Biochemist: The target is the tail terminator, with this sequence: MSYTTDIVEGLAELLDEQGLGTYGPPDEPYPSDGTAIVIGFMPAAPDPVICLTPYPVEDTGGTDAITAVQVRMRAGRDPRKVYALADAVLSLLHGREHFRLRGVPVALMWRQSEAQLGLDSTGRMEMSANYYARTTRPGPNAYE

The starting antibody Fv, numbered sequentially along its heavy (H:) and light (L:) chains, is: VH: EVTLKESGPALVKPTQTLTLTCTFSGFSLSTSGNIVGWIRQPPGKALEWLANIWWNDGKVYNPSLKNRLTISKDTSKNQVVLTMTNMDPVDTATYYCARYRMGKDAVWGQGTMVTVSS VL: DIQMTQSPSSLSASVGDRVTITCLASEDIYRALAWYQQKPGKAPKLLIYAASILESGVPSRFSGSGSGTDYTLTISSLQPEDFATYYCQQLWGDPWTFGGGTKVEIK

Predicted structure:
């Protein structure tokens, strides 16, 4: 399990545990009713989706790191629903301190930015929010 | 309407440092979600990823070449620069730059051939 | 590193044939997979991104499928312009590794 995989899968599990959606095994179908939590790319269905994509931020060279996750959201054709979903994610993650994502210690998580992405080809509003996490990253050169 | 063009020397001597510039138009690397990467292809061989730079100035290098590569951007000039030290004849390849959008498409430049020989 | 095993390395086919190319990732890549077509002396051209999304302007005879570690490119009815080398690339984990390529040749 890589550092990046632990963060993004841990975040998907946290969102699931807190009732924002359902995160399942990669080979299983998405829920037919309710929000799907996915990693990497937005599926065509269901309408409500939280999609998590990690990306790098400049490292400090030590075990102290900042890792970013883009949270893309959709909630069907009523844009108020995606606004509500984005607010729920913000309430859960922004300013959250001293927790773990699959064993990775996270000192602080915060929303760096947010944007409306407009309507997709079927008229569903999409939003994105970029969340940063200050973590402790295990390095190959760590010494006791 | 997104375009990328690689530029740099066609011939480099062994041990010299290669500097390649990717000049692009139709997007800004300061815009969230844009990534520029470098890829090479030795004659008759498979594609090999070299390095990426993200809009937030995040940088990642191919681990097998990490100590030889440096990537940087100049957002005001719409350029990304790759530097590769200690060139060797096995580094002879066509070098491409490409723009990726996170979770979406990719557009490649036409490539530039770099030959490493004495 | 995430290893991408692409098969077959080459194949011969006739116009009108159905062609299937497979890429196997050494670990889950969360559908972060692109398929490219490359003709001699040319840059790779994107066909499919996100495992299954057809790039604008690419003919509908091309399709992609898969999830987890197993991914497939299908050409439903091979045309003369489809004789080329095809590559997959995973875009999940660093380095963004490519498959070894599949050369599709005229029979």
């Amino acid at each position: 399990m890589s550092y990046t995989t632990d963060i993004v899968e841990g975040l998907a599990e946290l969102l699931d545990e807190q009732g924002l959606g359902t995160y399942g095994p990669p080979d299983e179908p998405y829920p037919s009713d309710g929000t799907a939590i996915v990693i990497g790319f937005m599926p065509a269905a269901p309408d409500p989706v939280i999609c998590l994509t990690p990306y790098p931020v400049e490292d400090t060279g030590g075990t102290d790191a900042i890792t970013a996750v883009q949270v893309r959201m959709r909630a069907g054709r009523d844009p108020r629903k995606v606004y509500a979903l984005a607010d729920a994610v913000l309430s859960l993650l922004h300013g959250r301190e001293h927790f773990r994502l699959r064993g990775v210690p996270v000192a602080l998580m915060w929303r760096q930015s947010e944007a409306q992405l407009g309507l997709d080809s079927t008229g569903r509003m999409e939003m994105s929010a970029n969340y940063y996490a200050r973590t402790t990253r295990p390095g190959p050169n760590a010494y006791e | 309407e997104v375009t990328l063009k690689e530029s740099g020397p066609a011939l480099v001597k062994p041990t010299q440092t290669l500097t390649l510039t990717c000049t692009f138009s139709g997007f800004s690397l300061s815009t969230s979600g844009n990534i520029v990467g470098w890829i090479r292809q030795p004659p008759g061989k498979a594609l090999e990823w070299l390095a990426n730079i993200w809009w937030n100035d995040g940088k990642v290098y191919n681990p097998s070449l990490k100590n030889r590569l440096t990537i940087s951007k100049d957002t005001s000039k719409n350029q990304v620069v790759l530097t590769m030290t200690n060139m060797d004849p096995v580094d002879t390849a066509t070098y491409y730059c490409a723009r990726y959008r996170m979770g979406k498409d990719a557009v490649w430049g036409q490539g530039t051939m770099v030959t490493v020989s004495s | 590193d995430i290893q991408m095993t692409q098969s077959p390395s080459s194949l011969s086919a006739s116009v009108g044939d159905r062609v299937t190319i497979t890429c196997l990732a050494s670990e889950d890549i969360y559908r972060a997979l692109a398929w490219y077509q490359q003709k001699p002396g040319k840059a790779p051209k994107l066909l499919i991104y996100a495992a299954s999304i057809l790039e604008s302007g690419v003919p509908s005879r091309f399709s992609g499928s898969g999830s987890g570690t197993d991914y497939t490119l299908t050409i439903s009815s091979l045309q003369p312009e489809d004789f080329a080398t095809y590559y997959c690339q995973q875009l999940w984990g660093d380095p963004w590794t490519f498959g070894g390529g599949t050369k599709v040749e005229i029979k």

Structural biologist: The structures are computed rather than measured, so every effect on binding is a prediction too.

Biochemist: After H:Asn56Leu in the first round, how well does the antibody bind?

Structural biologist: Probably far less well than before. H:Asn56, in CDR-H2, rests against target Tyr55 and hydrogen-bonds to the backbone of target Pro56. Leucine is similar in size but has no polar group, which may suit a spot beside exposed backbone poorly. That is an inference, since the variant cannot be placed reliably on the target. The start remains the working design.

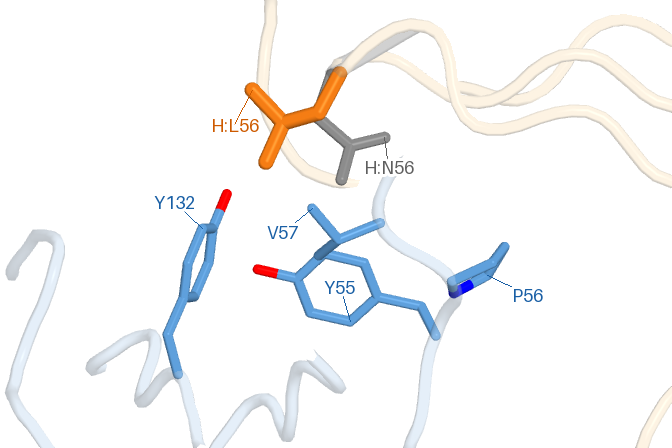
H:Asn56Leu is overlaid on the earlier pose, with the old side chain gray, the new one orange, and target Tyr55, Pro56, Val57 and Tyr132 blue. Dashes in these pictures mark polar contacts in a single prediction; the text goes by what most predictions agree on, which may be fewer bonds.

Biochemist: How does L:Ala50Phe compare with the working design?

Structural biologist: It probably underperforms by a wide margin, so the alanine stays. L:Ala50, in CDR-L2, sets its methyl group against target Phe41. Two aromatic rings can pack well together, but only where there is space, and there may be too little here. The modelling gives no trustworthy binding mode to check that against.

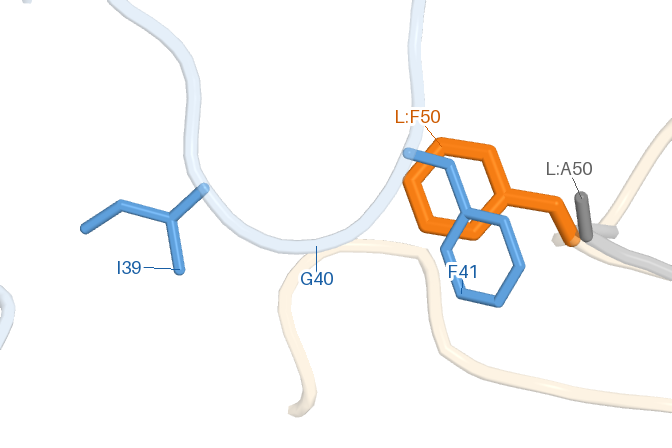
L:Ala50Phe is superimposed on the earlier pose beside target Ile39, Gly40 and Phe41.

Biochemist: Would L:Ala32Leu be preferred for engaging the target?

Structural biologist: Yes, it is predicted to bind better. Alanine at this CDR-L1 position touches target Phe41, whereas leucine lies against target Gly40. Glycine has no side chain to cover its backbone, and the longer leucine plausibly fills space there that alanine leaves open. L:Leu32 enters the working design.

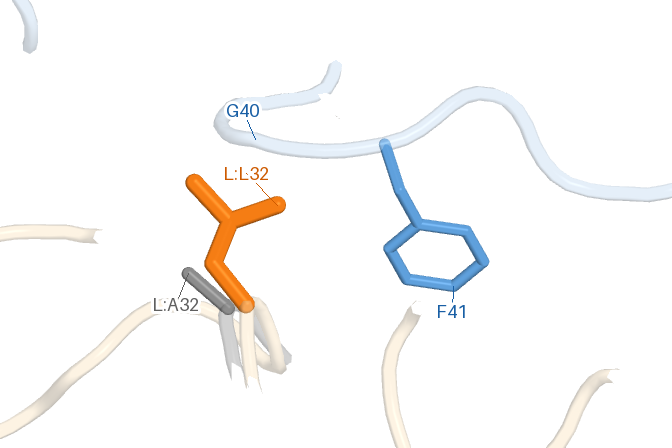
L:Ala32Leu is shown with target Gly40 and Phe41.

Biochemist: Does H:Ser32Asp/H:Trp54Phe/H:Lys104Glu/L:Tyr30Phe retain less affinity than the working design?

Structural biologist: No, it is expected to hold more, and all four edits carry forward. In CDR-H1, H:Ser32 hydrogen-bonds to target Asn130, while the aspartate bonds to target Ser128. In CDR-H2, H:Phe54 covers target Tyr55 and Pro56 as the tryptophan does. In CDR-H3, H:Lys104 forms a salt bridge with target Glu126 but puts a positive charge near target Arg72; glutamate pairs with that arginine instead.

In CDR-L1, L:Phe30 gives up the tyrosine's hydrogen bond to target Glu9, still lies against target Glu9 and Ile39, and adds target Thr5. Elsewhere, H:Asn56 loses its backbone hydrogen bond. With so much changing together, no single edit can take the credit.

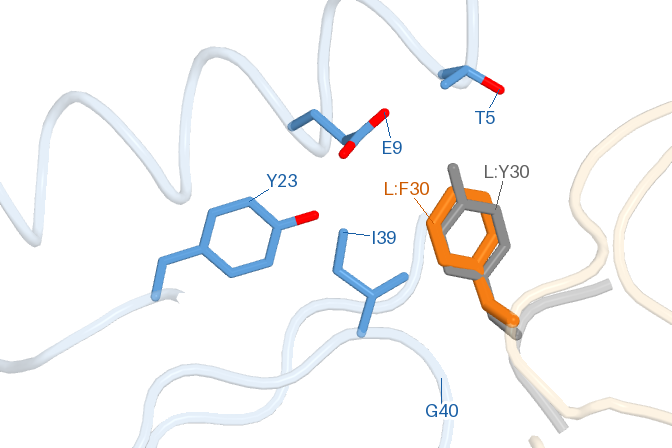
L:Tyr30Phe is shown among target Thr5, Glu9, Tyr23, Ile39 and Gly40.

Biochemist: Does H:Asp32Asn/L:Phe30Gln/L:Ala50Ile/L:Trp92Ala show enhanced affinity?

Structural biologist: No, predicted affinity is greatly diminished, and none of these edits is kept. In the working design, L:Trp92 of CDR-L3 covers target Val8, Ile39 and Pro54, and L:Phe30 shares that isoleucine. Removing both rings could leave this hydrophobic patch bare. The variant also adds branched bulk beside target Phe41 and neutralizes the partner of target Ser128. No dependable complex emerges, and any of the four might contribute.

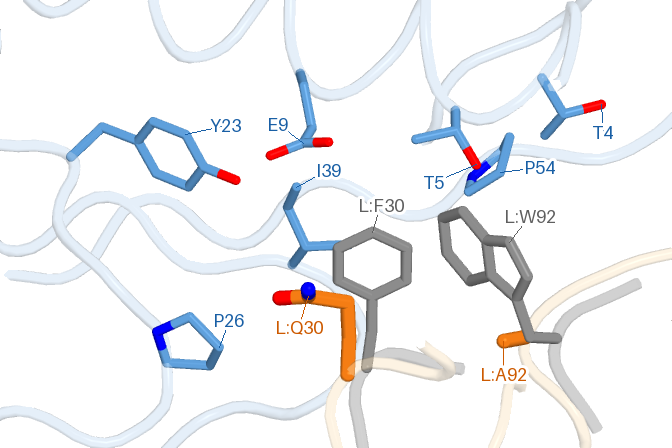
L:Phe30Gln/L:Trp92Ala is overlaid on the earlier pose near target Thr4, Thr5, Glu9, Tyr23, Pro26, Ile39 and Pro54.

Biochemist: Would L:Phe30Tyr be a step backward?

Structural biologist: No, the prediction is more like standing still. The restored hydroxyl hydrogen-bonds to target Glu9, and the ring stays against target Glu9 and Ile39 but leaves target Thr5. Meanwhile, H:Asn56 trades a hydrogen bond to target Tyr132 for one to the backbone of target Pro56. Polar groups must shed water to pair up, which may be why the hydroxyl brings no net gain. The working design keeps L:Phe30.

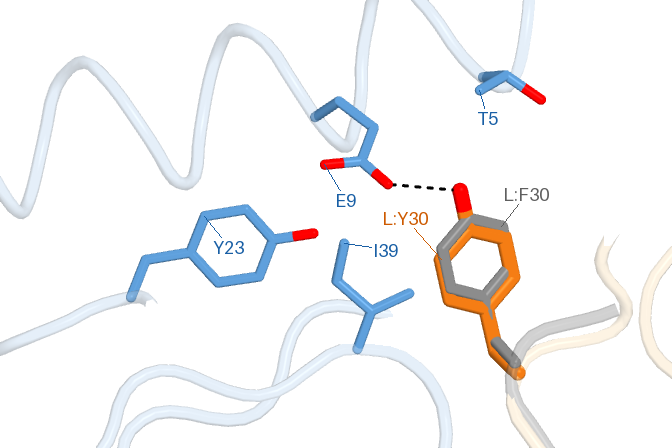
L:Phe30Tyr is shown with target Thr5, Glu9, Tyr23 and Ile39.

Biochemist: After H:Phe54Trp, how well does it bind?

Structural biologist: Probably better than before, so tryptophan returns to the working design. Both rings lie against target Tyr55 and Pro56, but with tryptophan the nearby H:Asn56 regains its hydrogen bond to that proline's backbone. The broader indole may cover this surface more fully and seat the loop better. It also suggests that the earlier group containing H:Trp54Phe gains despite that edit.

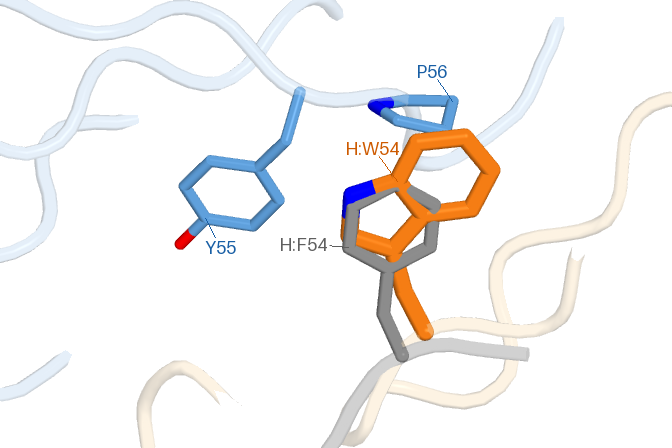
H:Phe54Trp is shown beside target Tyr55 and Pro56.

Biochemist: With that tryptophan in place, how does L:Phe30Tyr compare?

Structural biologist: It probably matches the working design, which keeps phenylalanine. Tyrosine again gains the hydrogen bond to target Glu9 and loses touch with target Thr5. Either ring lies against target Glu9 and Ile39, and a tie in two backgrounds suggests that the hydroxyl is optional.

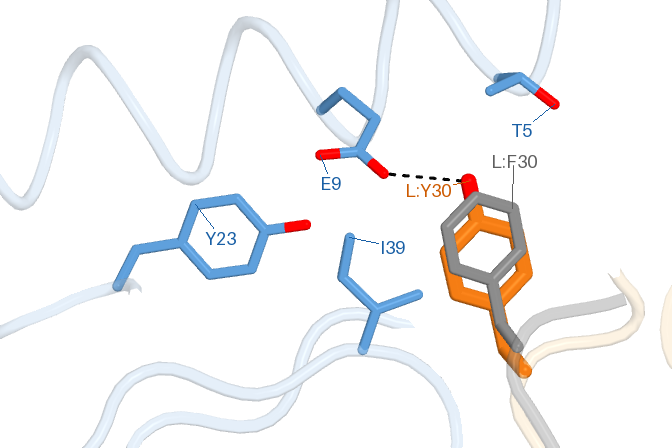
L:Phe30Tyr appears among target Thr5, Glu9, Tyr23 and Ile39.

Biochemist: Would H:Glu104Lys be preferred over the working design?

Structural biologist: No; neither is predicted to bind better, and glutamate stays. The edit replaces a salt bridge to target Arg72 with two neighbouring positive charges. That looks costly, so the contacts don't explain the tie. Perhaps water screens these flexible side chains enough that their charges matter little.

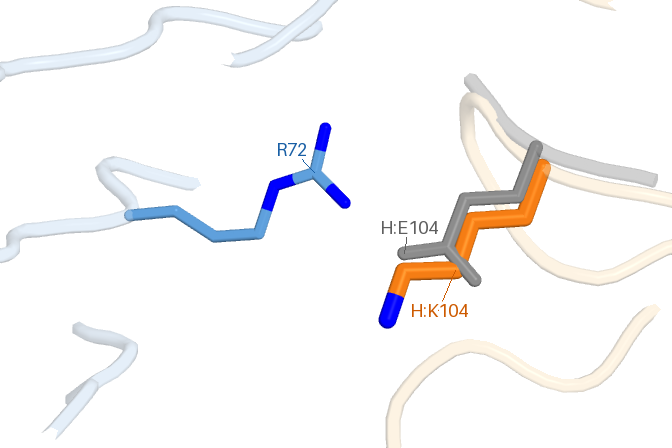
H:Glu104Lys is shown next to target Arg72.

Biochemist: Does H:Asn56Trp retain less affinity?

Structural biologist: Yes, it is computed to retain less, and the edit is dropped. Tryptophan still touches target Tyr55 and reaches target Val57, but the hydrogen bond to the backbone of target Pro56 disappears. H:Trp54 and H:Val60 also come away from that proline. The large ring seems to make its own contact at its neighbours' expense.

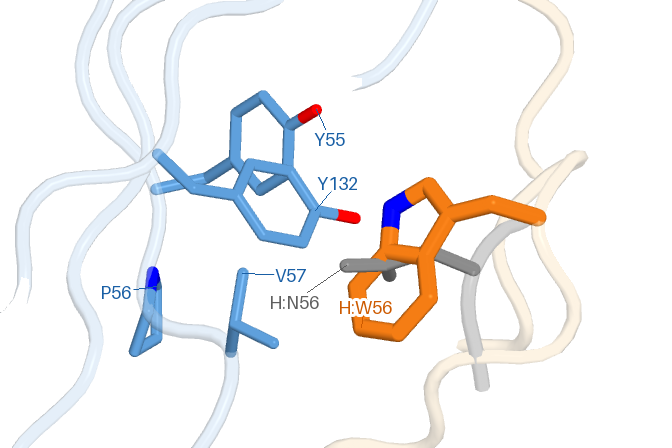
H:Asn56Trp is shown with target Tyr55, Pro56, Val57 and Tyr132.

Biochemist: Does H:Asn56Phe/L:Arg31Asn/L:Tyr49Thr/L:Ile53Met enhance affinity in this round?

Structural biologist: No, modelled affinity falls sharply, so the working design is unchanged. H:Phe56 touches target Tyr55 without the asparagine's backbone bond, and H:Trp54 and H:Val60 again lose target Pro56. In CDR-L1, L:Asn31 only grazes target Pro26, as the arginine does. The framework edit L:Tyr49Thr removes a faint contact with target Phe41, while L:Met53 in CDR-L2 stays against that ring.

Contacts also change around target Arg72: H:Glu104 leans against it, H:Met102 gains a backbone hydrogen bond to it, and H:Arg101 brings a like charge close. The resemblance to H:Asn56Trp makes H:Asn56Phe a suspect, but this round doesn't isolate it.

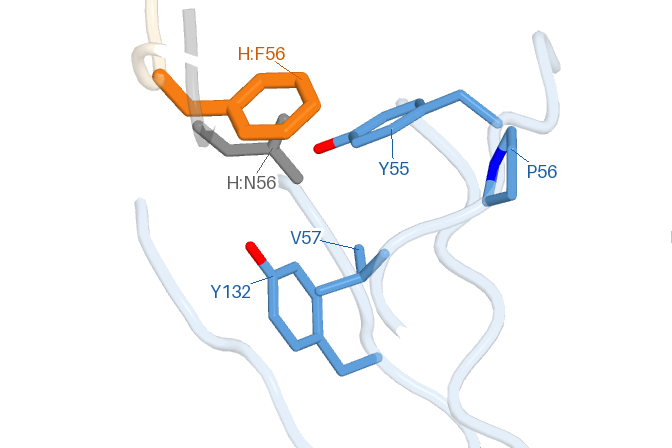
H:Asn56Phe is shown near target Tyr55, Pro56, Val57 and Tyr132.

Biochemist: Would H:Gly58Ser set the binder back?

Structural biologist: No, it is expected to stay about level, and glycine is retained. Either residue at this CDR-H2 position just brushes target Pro56 and Val57. L:Trp92 picks up target Thr4, while H:Asn56 loses both its contact with target Tyr55 and its backbone hydrogen bond. Losing that bond is therefore unlikely to be the whole reason that replacing H:Asn56 goes badly.

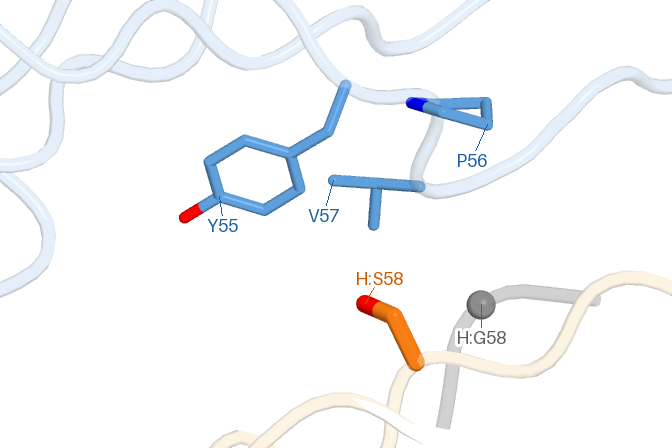
H:Gly58Ser is shown beside target Tyr55, Pro56 and Val57.

Biochemist: After H:Asp32Ser/H:Trp55Phe/H:Gly58Ile/L:Arg31Lys, how well does it bind?

Structural biologist: Probably much less well, and nothing carries forward. In the current working design, H:Asp32 hydrogen-bonds to target Gln70 and Asn130, and H:Trp55 of CDR-H2 leans on target Tyr55. Both side chains shrink here. Isoleucine could also strain the loop where H:Gly58 skims target Pro56 and Val57, while L:Arg31Lys preserves the charge at a marginal contact with target Pro26. The variant's placement is too uncertain to reveal new contacts, and the cause remains open.

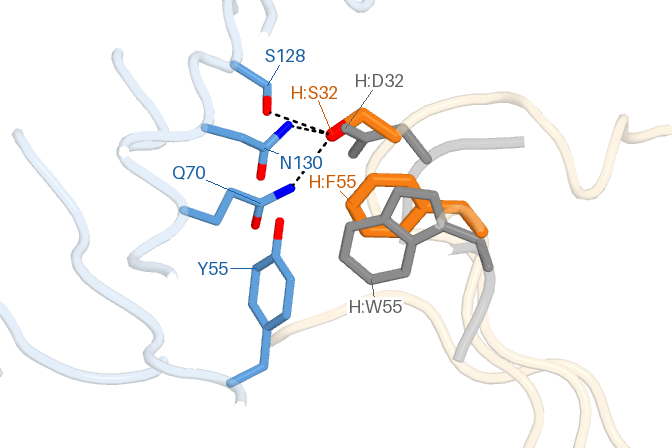
H:Asp32Ser/H:Trp55Phe is shown with target Tyr55, Gln70, Ser128 and Asn130.

Biochemist: How does L:Leu32Tyr measure up against the working design?

Structural biologist: It probably falls far short, so leucine stays. Tyrosine keeps the contact with target Gly40, hydrogen-bonds to its backbone and touches target Phe41, which L:Arg31 now meets too. However, L:Ile53 loses that phenylalanine, and H:Glu104 loses its salt bridge to target Arg72. Since the bridge looks dispensable, a likelier reading is that the rigid ring disturbs the fit around target Phe41.

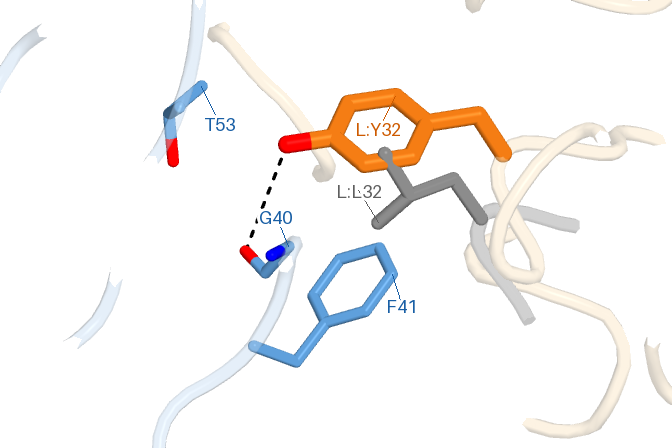
L:Leu32Tyr is shown near target Gly40, Phe41 and Thr53.

Biochemist: Would H:Asp32Tyr be preferred for engaging the target?

Structural biologist: No, the working design is predicted to bind far better and is kept. Tyrosine preserves the hydrogen bonds to target Gln70 and Asn130, adds one to target Ser128, and presses against all three as well as target Leu117. H:Asn56 loses its backbone bond, but other variants tolerate that, so the contacts don't account for the drop. The added bulk or the missing charge may be responsible.

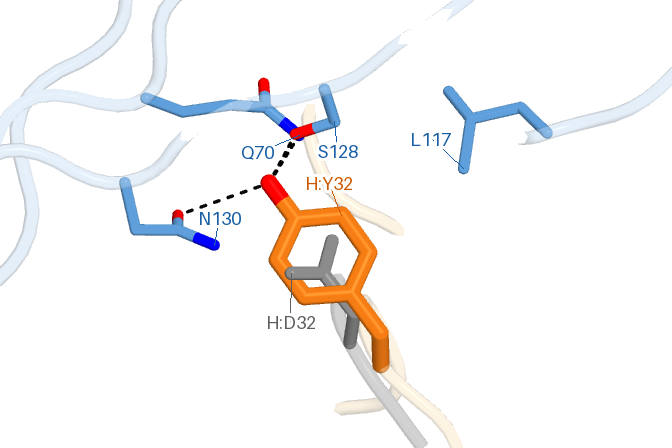
H:Asp32Tyr is shown among target Gln70, Leu117, Ser128 and Asn130.

Biochemist: Which design comes out best overall?

Structural biologist: The one carrying H:Ser32Asp/H:Lys104Glu/L:Tyr30Phe/L:Ala32Leu. It is predicted to bind far better than the start, and its interface is modelled with confidence. Its sequence is: VH: EVTLKESGPALVKPTQTLTLTCTFSGFSLSTDGNIVGWIRQPPGKALEWLANIWWNDGKVYNPSLKNRLTISKDTSKNQVVLTMTNMDPVDTATYYCARYRMGEDAVWGQGTMVTVSS VL: DIQMTQSPSSLSASVGDRVTITCLASEDIFRLLAWYQQKPGKAPKLLIYAASILESGVPSRFSGSGSGTDYTLTISSLQPEDFATYYCQQLWGDPWTFGGGTKVEIK

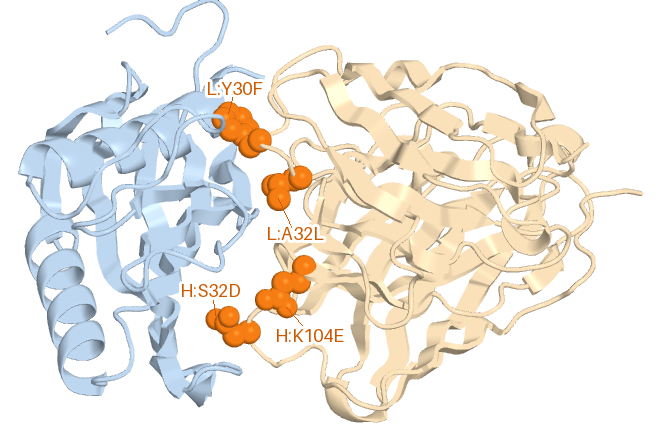
The whole final complex shows the target in pale blue and the binder in pale orange, with side chains that differ from the start as orange spheres.

Biochemist: What does this target want from a binder?

Structural biologist: The predictions favor close packing on two patches. Around target Tyr55 and Pro56, the heavy chain supplies H:Trp54, H:Trp55 and H:Val60, with H:Met102 spanning target Thr53, Tyr55 and Gln70. Tryptophan is preferred to phenylalanine at H:54. At H:56, small, polar asparagine is preferred, and every variant with a hydrophobic replacement fares worse.

On the other patch, L:Phe30 and L:Trp92 set aromatic rings against target Ile39, L:Leu32 covers target Gly40, and L:Ala50 and L:Ile53 meet target Phe41. Here the predictions favor a medium aliphatic side chain at L:32 and a small one at L:50, with phenylalanine or tyrosine equally acceptable at L:30.

Beside target Gln70 and Asn130, aspartate is a reasonable choice at H:32, although its advantage over serine is never isolated. Either glutamate or lysine serves at H:104. The predictions argue against large rings at H:32, H:56, L:32 and L:50, even where those rings add contacts of their own.